Biochemist: The target is a DUF1428 domain-containing protein from an Anaerolineales bacterium, and the binder is a nanobody.

Target sequence: MFISIYIYRVPRENVDVFLRVQRDAAEIYRCWGAIDDVTFAPVSLEAKYGCAGFTGAFDIRDGEEVFIGVSSFHDRAHHDTVMAQVDRDERISELYEEVASLLDIGRVVRGEFERVERPGN

Starting nanobody: QVQLQESGGGLVQAGGSLRLSCAASGTISIIFRSGWYRQAPGKERELVAGISIFGGTKYADSVKGRFTISRDNAKNTVYLQMNSLKPEDTAVYYCAVRGNDRTRGYPLYIYWGQGTQVTVSS

Predicted starting complex, target first:
Amino acid sequence: MFISIYIYRVPRENVDVFLRVQRDAAEIYRCWGAIDDVTFAPVSLEAKYGCAGFTGAFDIRDGEEVFIGVSSFHDRAHHDTVMAQVDRDERISELYEEVASLLDIGRVVRGEFERVERPGN
Amino acid sequence: QVQLQESGGGLVQAGGSLRLSCAASGTISIIFRSGWYRQAPGKERELVAGISIFGGTKYADSVKGRFTISRDNAKNTVYLQMNSLKPEDTAVYYCAVRGNDRTRGYPLYIYWGQGTQVTVSS
Repeated sequence: MFISIYIYRVPRENVDVFLRVQRDAAEIYRCWGAIDDVTFAPVSLEAKYGCAGFTGAFDIRDGEEVFIGVSSFHDRAHHDTVMAQVDRDERISELYEEVASLLDIGRVVRGEFERVERPGN
Repeated sequence: QVQLQESGGGLVQAGGSLRLSCAASGTISIIFRSGWYRQAPGKERELVAGISIFGGTKYADSVKGRFTISRDNAKNTVYLQMNSLKPEDTAVYYCAVRGNDRTRGYPLYIYWGQGTQVTVSS
């Protein structure tokens, strides 16, 4: 399992358009062979269990909502193959421009992760 | 506070080549799309070639196979290589860049160059 994660801070007035853009992008990712591409809405961002919350770890401005986008793939090679096609798809470039019109891209946080292997698998 | 500096226009004989350059400077941060438009006398401005942030290219049918758009991200510069030029390519060529302003982060703005004349003689 390989995932890409994006953490968005979205101005509240732009959330409806942002979620439409995420929906359109998800379909394109899946068409090129991603296992899935899913956007998650906030439920609880506060500190709990002795852990810091998103509200303490991120600069979340008044009037912003936090969303997480997750793309999933079988492994790194699968991710690289799919993303080579996704990155060449002009529909994706257009959707990326739309996101950049709705929020500050410089305040989006991203990363790529592989599933940690369990002993005895 | 964004400036687009265009260069490379001029007079050329049919079948010749020209290379246009457009360098962006000022408060522009990320360029999401850039391209070249042209306008001949008595005609509407038309897209000639565009390049997106991820390198995807788009060309007008009339220039496919003859013109090539490229960019140098380190210089914030977009280029149009125009080969096998025809008299009907005669026009003012405009650079256009869509990007964000570093002082606001969003939304995106479209910036236009001043235009450069390309004249192709028979």

Where is the site?

Structural biologist: Mainly on the target's helical surface between Asp87 and Leu102, and the loop that follows. Numbering runs sequentially along each chain, without an antibody scheme. Every structure and binding outcome here is computed, not measured.

Biochemist: Each variant is compared with the parent sequence, the best design so far. What does p.Phe54Ile + p.Leu108Gln do to the nanobody?

Structural biologist: It is computed to be strongly unfavorable. In the parent, Phe54 of CDR2 rests against target Asp87, Ser93 and Tyr96, and Leu108 of CDR3 against target Glu97 and Ala100. The variant has no reliable placement. Losing the ring or making position 108 polar could each be responsible.

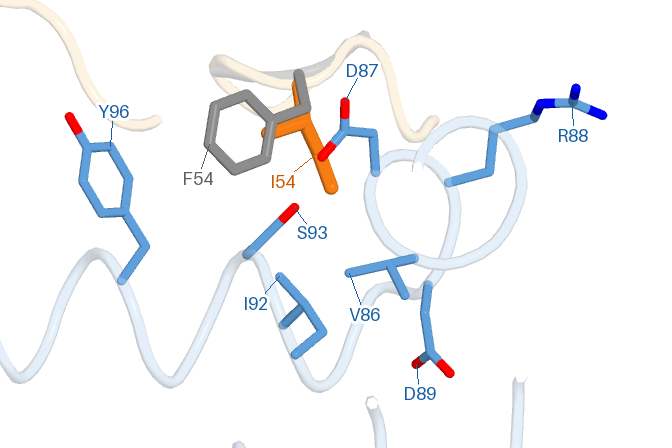
The p.Phe54Ile replacement, overlaid on the parent's pose near target Asp87, Ser93 and Tyr96, with the old side chain gray, the new orange and target residues blue. Dashes in these pictures mark polar contacts in a single prediction; only those that persist from model to model count as bonds in the text.

Biochemist: And p.Tyr106Arg, in CDR3?

Structural biologist: The modelled interface deteriorates sharply. The tyrosine lies along target Ser101, Leu102, Leu103 and Asp104, while with arginine the docking is uncertain. A flexible, charged chain may cover that patch poorly in this loop.

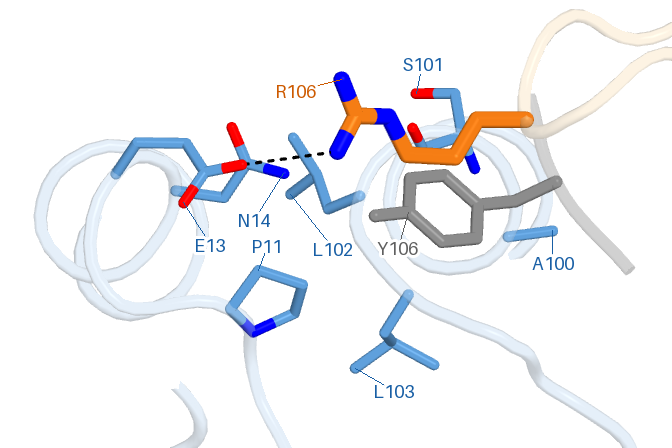
Binder p.Tyr106Arg beside target Ser101, Leu102 and Leu103.

Biochemist: What about p.Asp101Glu + p.Ile110His?

Structural biologist: That is expected to be a much weaker binder, with no dependable pose. Neither original CDR3 residue touches the target consistently, so contacts don't explain it.

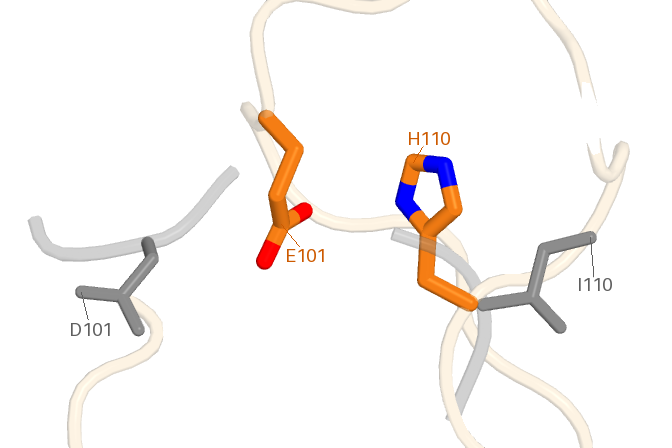
Binder p.Asp101Glu + p.Ile110His on the parent's pose, with no target residue close enough to draw.

Biochemist: How does p.Gly105Pro + p.Tyr106Arg fare?

Structural biologist: The modelled interface improves, and this becomes the parent sequence. Pro105 meets target Asp104, where glycine had no steady contact. Arg106 keeps target Ser101, Leu102 and Leu103 but gives up Asp104. Elsewhere, binder Ile30 gains target Ile105 and binder Phe54 gains target Ile92, while binder Arg33 loses its packing against target Glu97.

Since the arginine alone does badly, proline makes the difference here, perhaps by stiffening CDR3. Its effect without the arginine is untested.

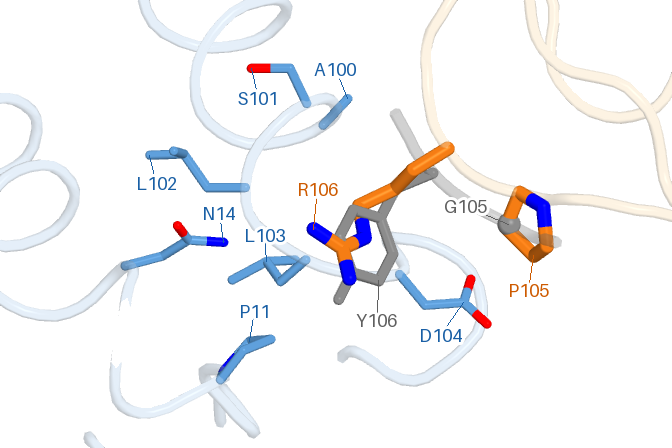
Binder p.Gly105Pro + p.Tyr106Arg alongside target Ser101, Leu102, Leu103 and Asp104.

Biochemist: What comes of p.Pro105Asp + p.Leu108Pro?

Structural biologist: The pair is computed to be very unfavorable, leaving the complex ill-defined. Aspartate would put like charge beside target Asp104, and proline could bend the backbone where leucine meets target Glu97 and Ala100. Their effects can't be separated.

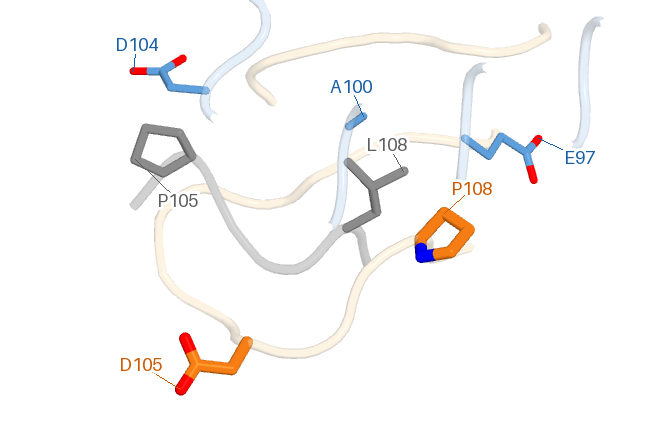
Binder p.Pro105Asp + p.Leu108Pro near target Glu97, Ala100 and Asp104.

Biochemist: And p.Phe32Leu, in CDR1?

Structural biologist: A far weaker binder is expected. Phe32 spans target Tyr96, Glu97, Ala100 and Ile105, and no convincing pose emerges with leucine. Though still hydrophobic, leucine probably lacks the broad, flat surface this patch needs.

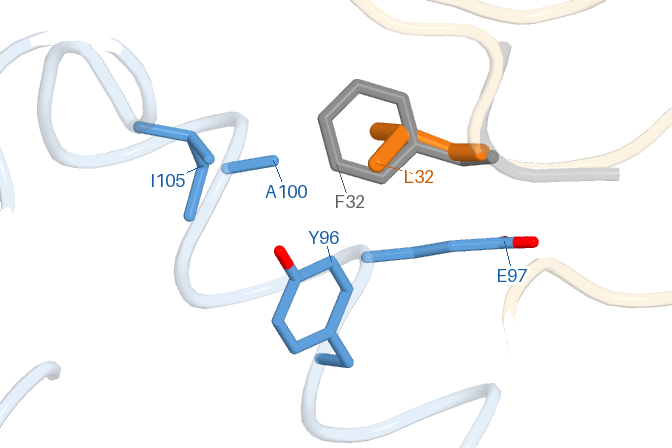
Binder p.Phe32Leu among target Tyr96, Glu97, Ala100 and Ile105.

Biochemist: What does p.Ile53Leu do in CDR2?

Structural biologist: The modelled interface deteriorates greatly. Ile53 leans on target Tyr96, but the leucine variant can't be placed reliably. The two residues are isomers, so shape is the likelier issue than size.

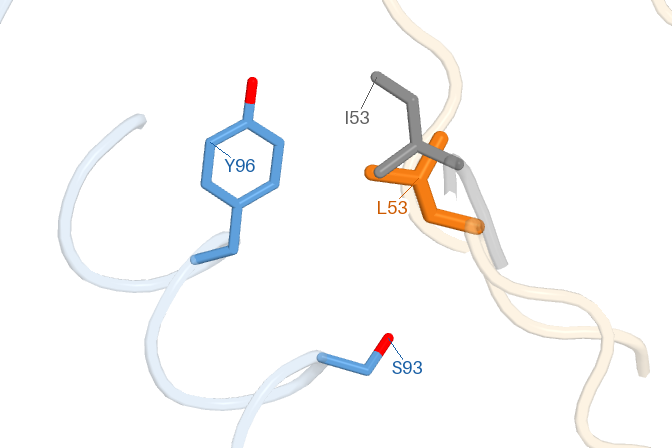
Binder p.Ile53Leu next to target Ser93 and Tyr96.

Biochemist: And its neighbor, p.Phe54Met?

Structural biologist: That is computed to be highly unfavorable. The ring contacts target Asp87, Ile92, Ser93 and Tyr96, and methionine leaves the docking unresolved. A flexible chain apparently can't stand in for a rigid aromatic face.

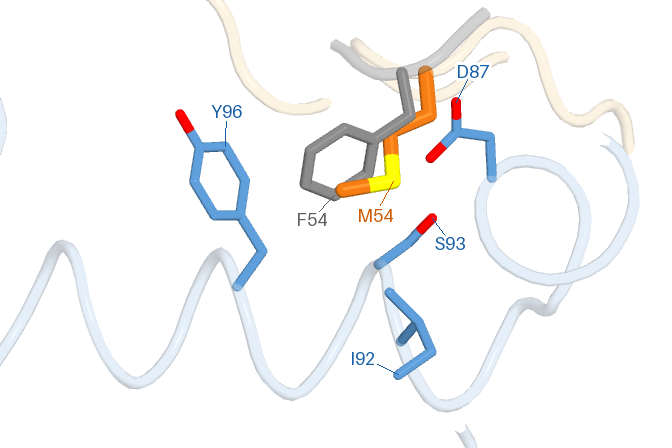
Binder p.Phe54Met with target Asp87, Ile92, Ser93 and Tyr96.

Biochemist: What about p.Leu108Ile?

Structural biologist: It is expected to be a much weaker binder, without a trustworthy pose. Moving the branch closer to the backbone may spoil leucine's fit against target Glu97 and Ala100.

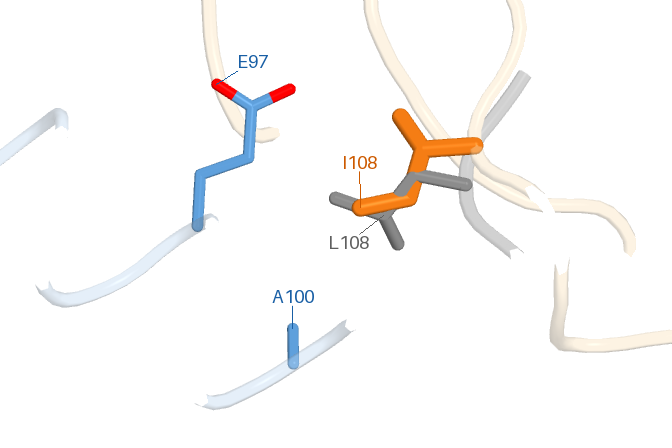
Binder p.Leu108Ile facing target Glu97 and Ala100.

Biochemist: How about p.Ser52Thr + p.Pro105Thr?

Structural biologist: The modelled interface deteriorates badly. In the parent, Ser52 of CDR2 hydrogen-bonds to target Ser93, and Pro105 touches target Asp104. The variant's placement is uncertain, and this pair alone can't show which replacement is to blame.

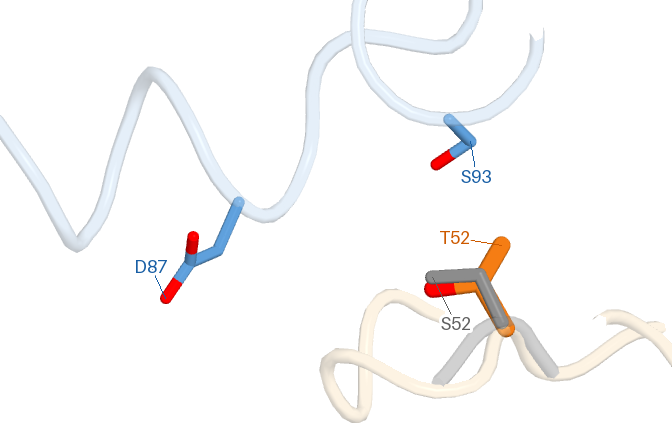
Binder p.Ser52Thr near target Asp87 and Ser93.

Biochemist: And p.Gly56Lys + p.Leu108Arg?

Structural biologist: Together they are computed to be strongly unfavorable, with no settled pose. Gly56 of CDR2 only grazes target Asp87 and Arg88, while Leu108 sits on target Glu97 and Ala100. Positive charges might seem to suit the nearby acids, but either long chain could crowd the interface.

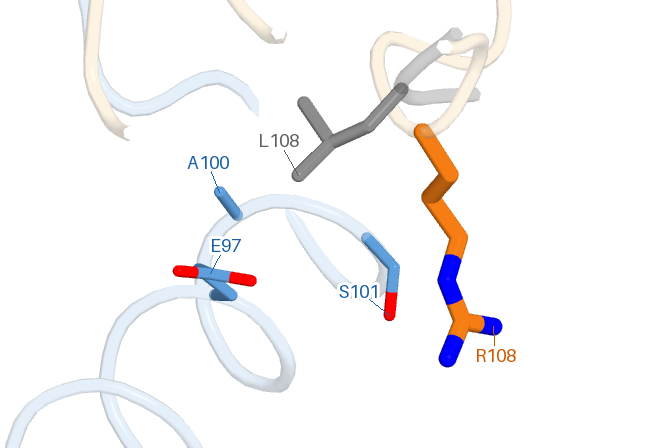
Binder p.Leu108Arg overlaid on the parent's pose, near target Glu97, Ala100 and Ser101.

Biochemist: What happens with p.Ile53Val + p.Leu108Asn?

Structural biologist: Expect a far weaker binder, whose docking is unclear. Valine offers target Tyr96 less surface, and asparagine puts a polar amide by target Ala100. Either could contribute.

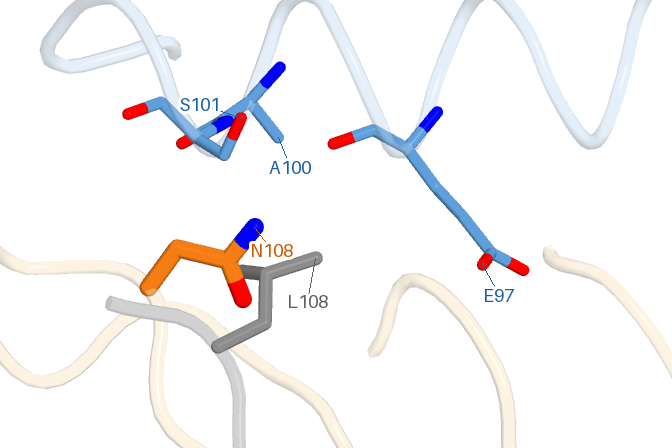
Binder p.Leu108Asn beside target Glu97, Ala100 and Ser101.

Biochemist: And p.Ser52Thr by itself?

Structural biologist: It is computed to be favorable and joins the parent sequence. Serine's hydrogen bond to target Ser93 gives way to packing against that residue, so the extra methyl may provide a snugger fit. This also points to losing Pro105 as the trouble in the earlier threonine pair.

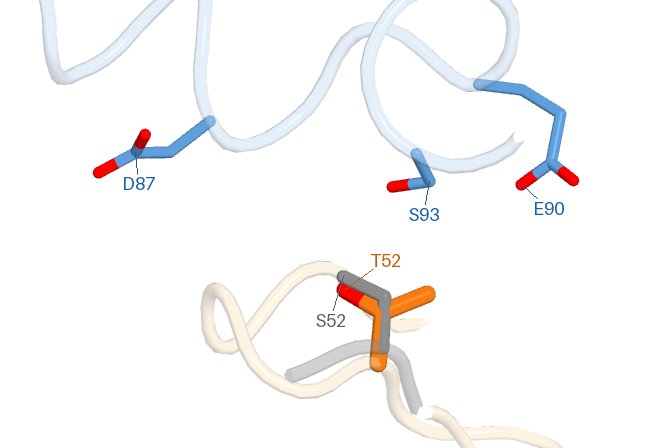
Binder p.Ser52Thr with target Asp87, Glu90 and Ser93.

Biochemist: What does p.Pro105Arg + p.Leu108Val give?

Structural biologist: The modelled interface deteriorates severely, and no clear pose remains. Arginine could in principle pair with target Asp104, but it removes proline's constraint, while valine has less reach toward target Glu97 and Ala100. Neither is isolated here.

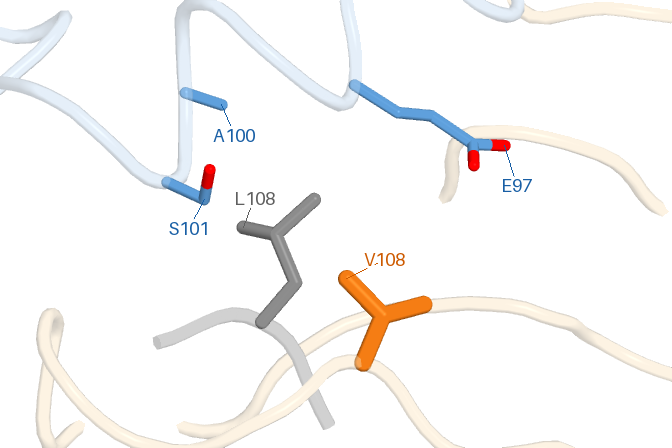
Binder p.Leu108Val near target Glu97, Ala100 and Ser101.

Biochemist: And p.Phe54Gly + p.Pro105Phe?

Structural biologist: That is expected to be a much weaker binder, and its position is unresolved. Glycine removes the ring lying on target Asp87, Ser93 and Tyr96, and phenylalanine brings bulk where proline meets target Asp104. Both are plausible causes.

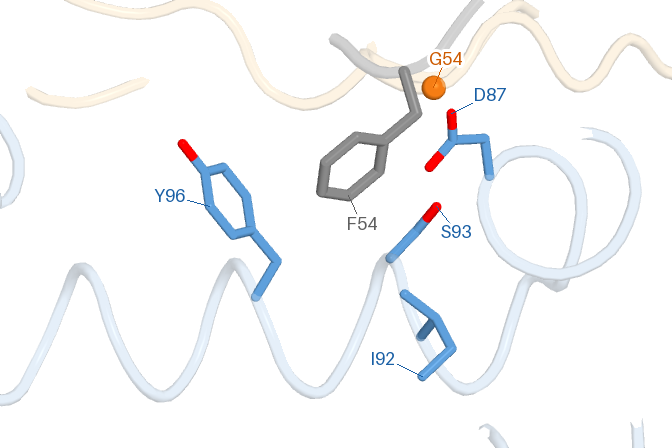
Binder p.Phe54Gly opposite target Asp87, Ile92, Ser93 and Tyr96.

Biochemist: How does p.Gly56Ala fare?

Structural biologist: The modelled interface is essentially unchanged, so the parent keeps glycine. Alanine turns a glancing approach to target Asp87 and Arg88 into packing against Arg88. There seems to be room for a methyl, but little reward.

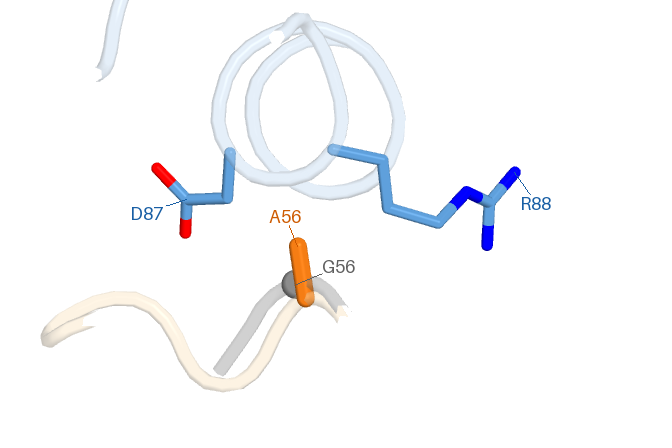
Binder p.Gly56Ala next to target Asp87 and Arg88.

Biochemist: And p.Asp101Thr + p.Pro107Asp?

Structural biologist: The pair is computed to be favorable and is carried forward. Neither CDR3 position has a steady target contact before or after, so contacts don't explain the gain. Loop shape may be involved, but neither replacement can be credited alone.

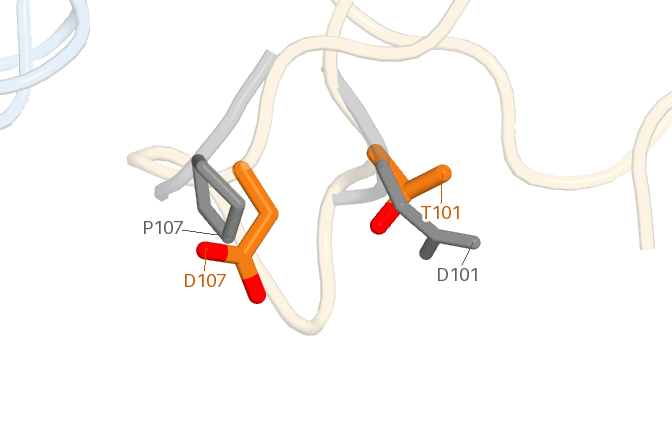
Binder p.Asp101Thr + p.Pro107Asp, with no target residue near enough to show.

Biochemist: Which design is best overall?

Structural biologist: That one, carrying p.Ser52Thr + p.Asp101Thr + p.Gly105Pro + p.Tyr106Arg + p.Pro107Asp. It is expected to be a far stronger binder than the starting nanobody, and its interface is predicted with confidence.

Final nanobody: QVQLQESGGGLVQAGGSLRLSCAASGTISIIFRSGWYRQAPGKERELVAGITIFGGTKYADSVKGRFTISRDNAKNTVYLQMNSLKPEDTAVYYCAVRGNTRTRPRDLYIYWGQGTQVTVSS

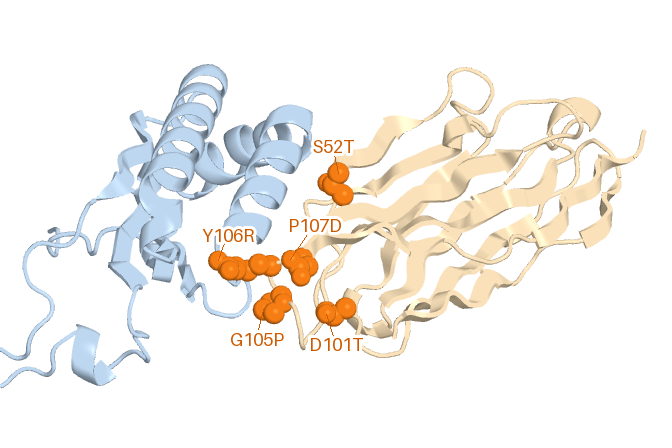
The whole final complex, with the target pale blue, the binder pale orange and side chains that differ from the start as orange spheres.

Biochemist: So what does this target want from a binder?

Structural biologist: The predictions favor closely fitted nonpolar side chains on its helical face. That means aromatic rings at binder positions 32 and 54, both touching target Tyr96, with Ile53 against that same tyrosine and Leu108 over target Glu97 and Ala100. At binder position 52, threonine is preferred to serine against target Ser93.

Binder Arg33 forms salt bridges with target Glu90 and Glu97, and binder Arg98 with Glu97, though neither arginine is varied. Toward the target's loop, binder Ile30 meets target Ile105, binder Pro105 meets target Asp104, and binder Arg106 lies along target Ser101 and Leu103. Away from the contacts, binder Thr101 and Asp107 are favored as a pair.

On the binder, the predictions argue against Arg106 without Pro105, against giving up either aromatic ring, and against even conservative replacements of Ile53 or Leu108, where exact shape appears to matter as much as hydrophobicity.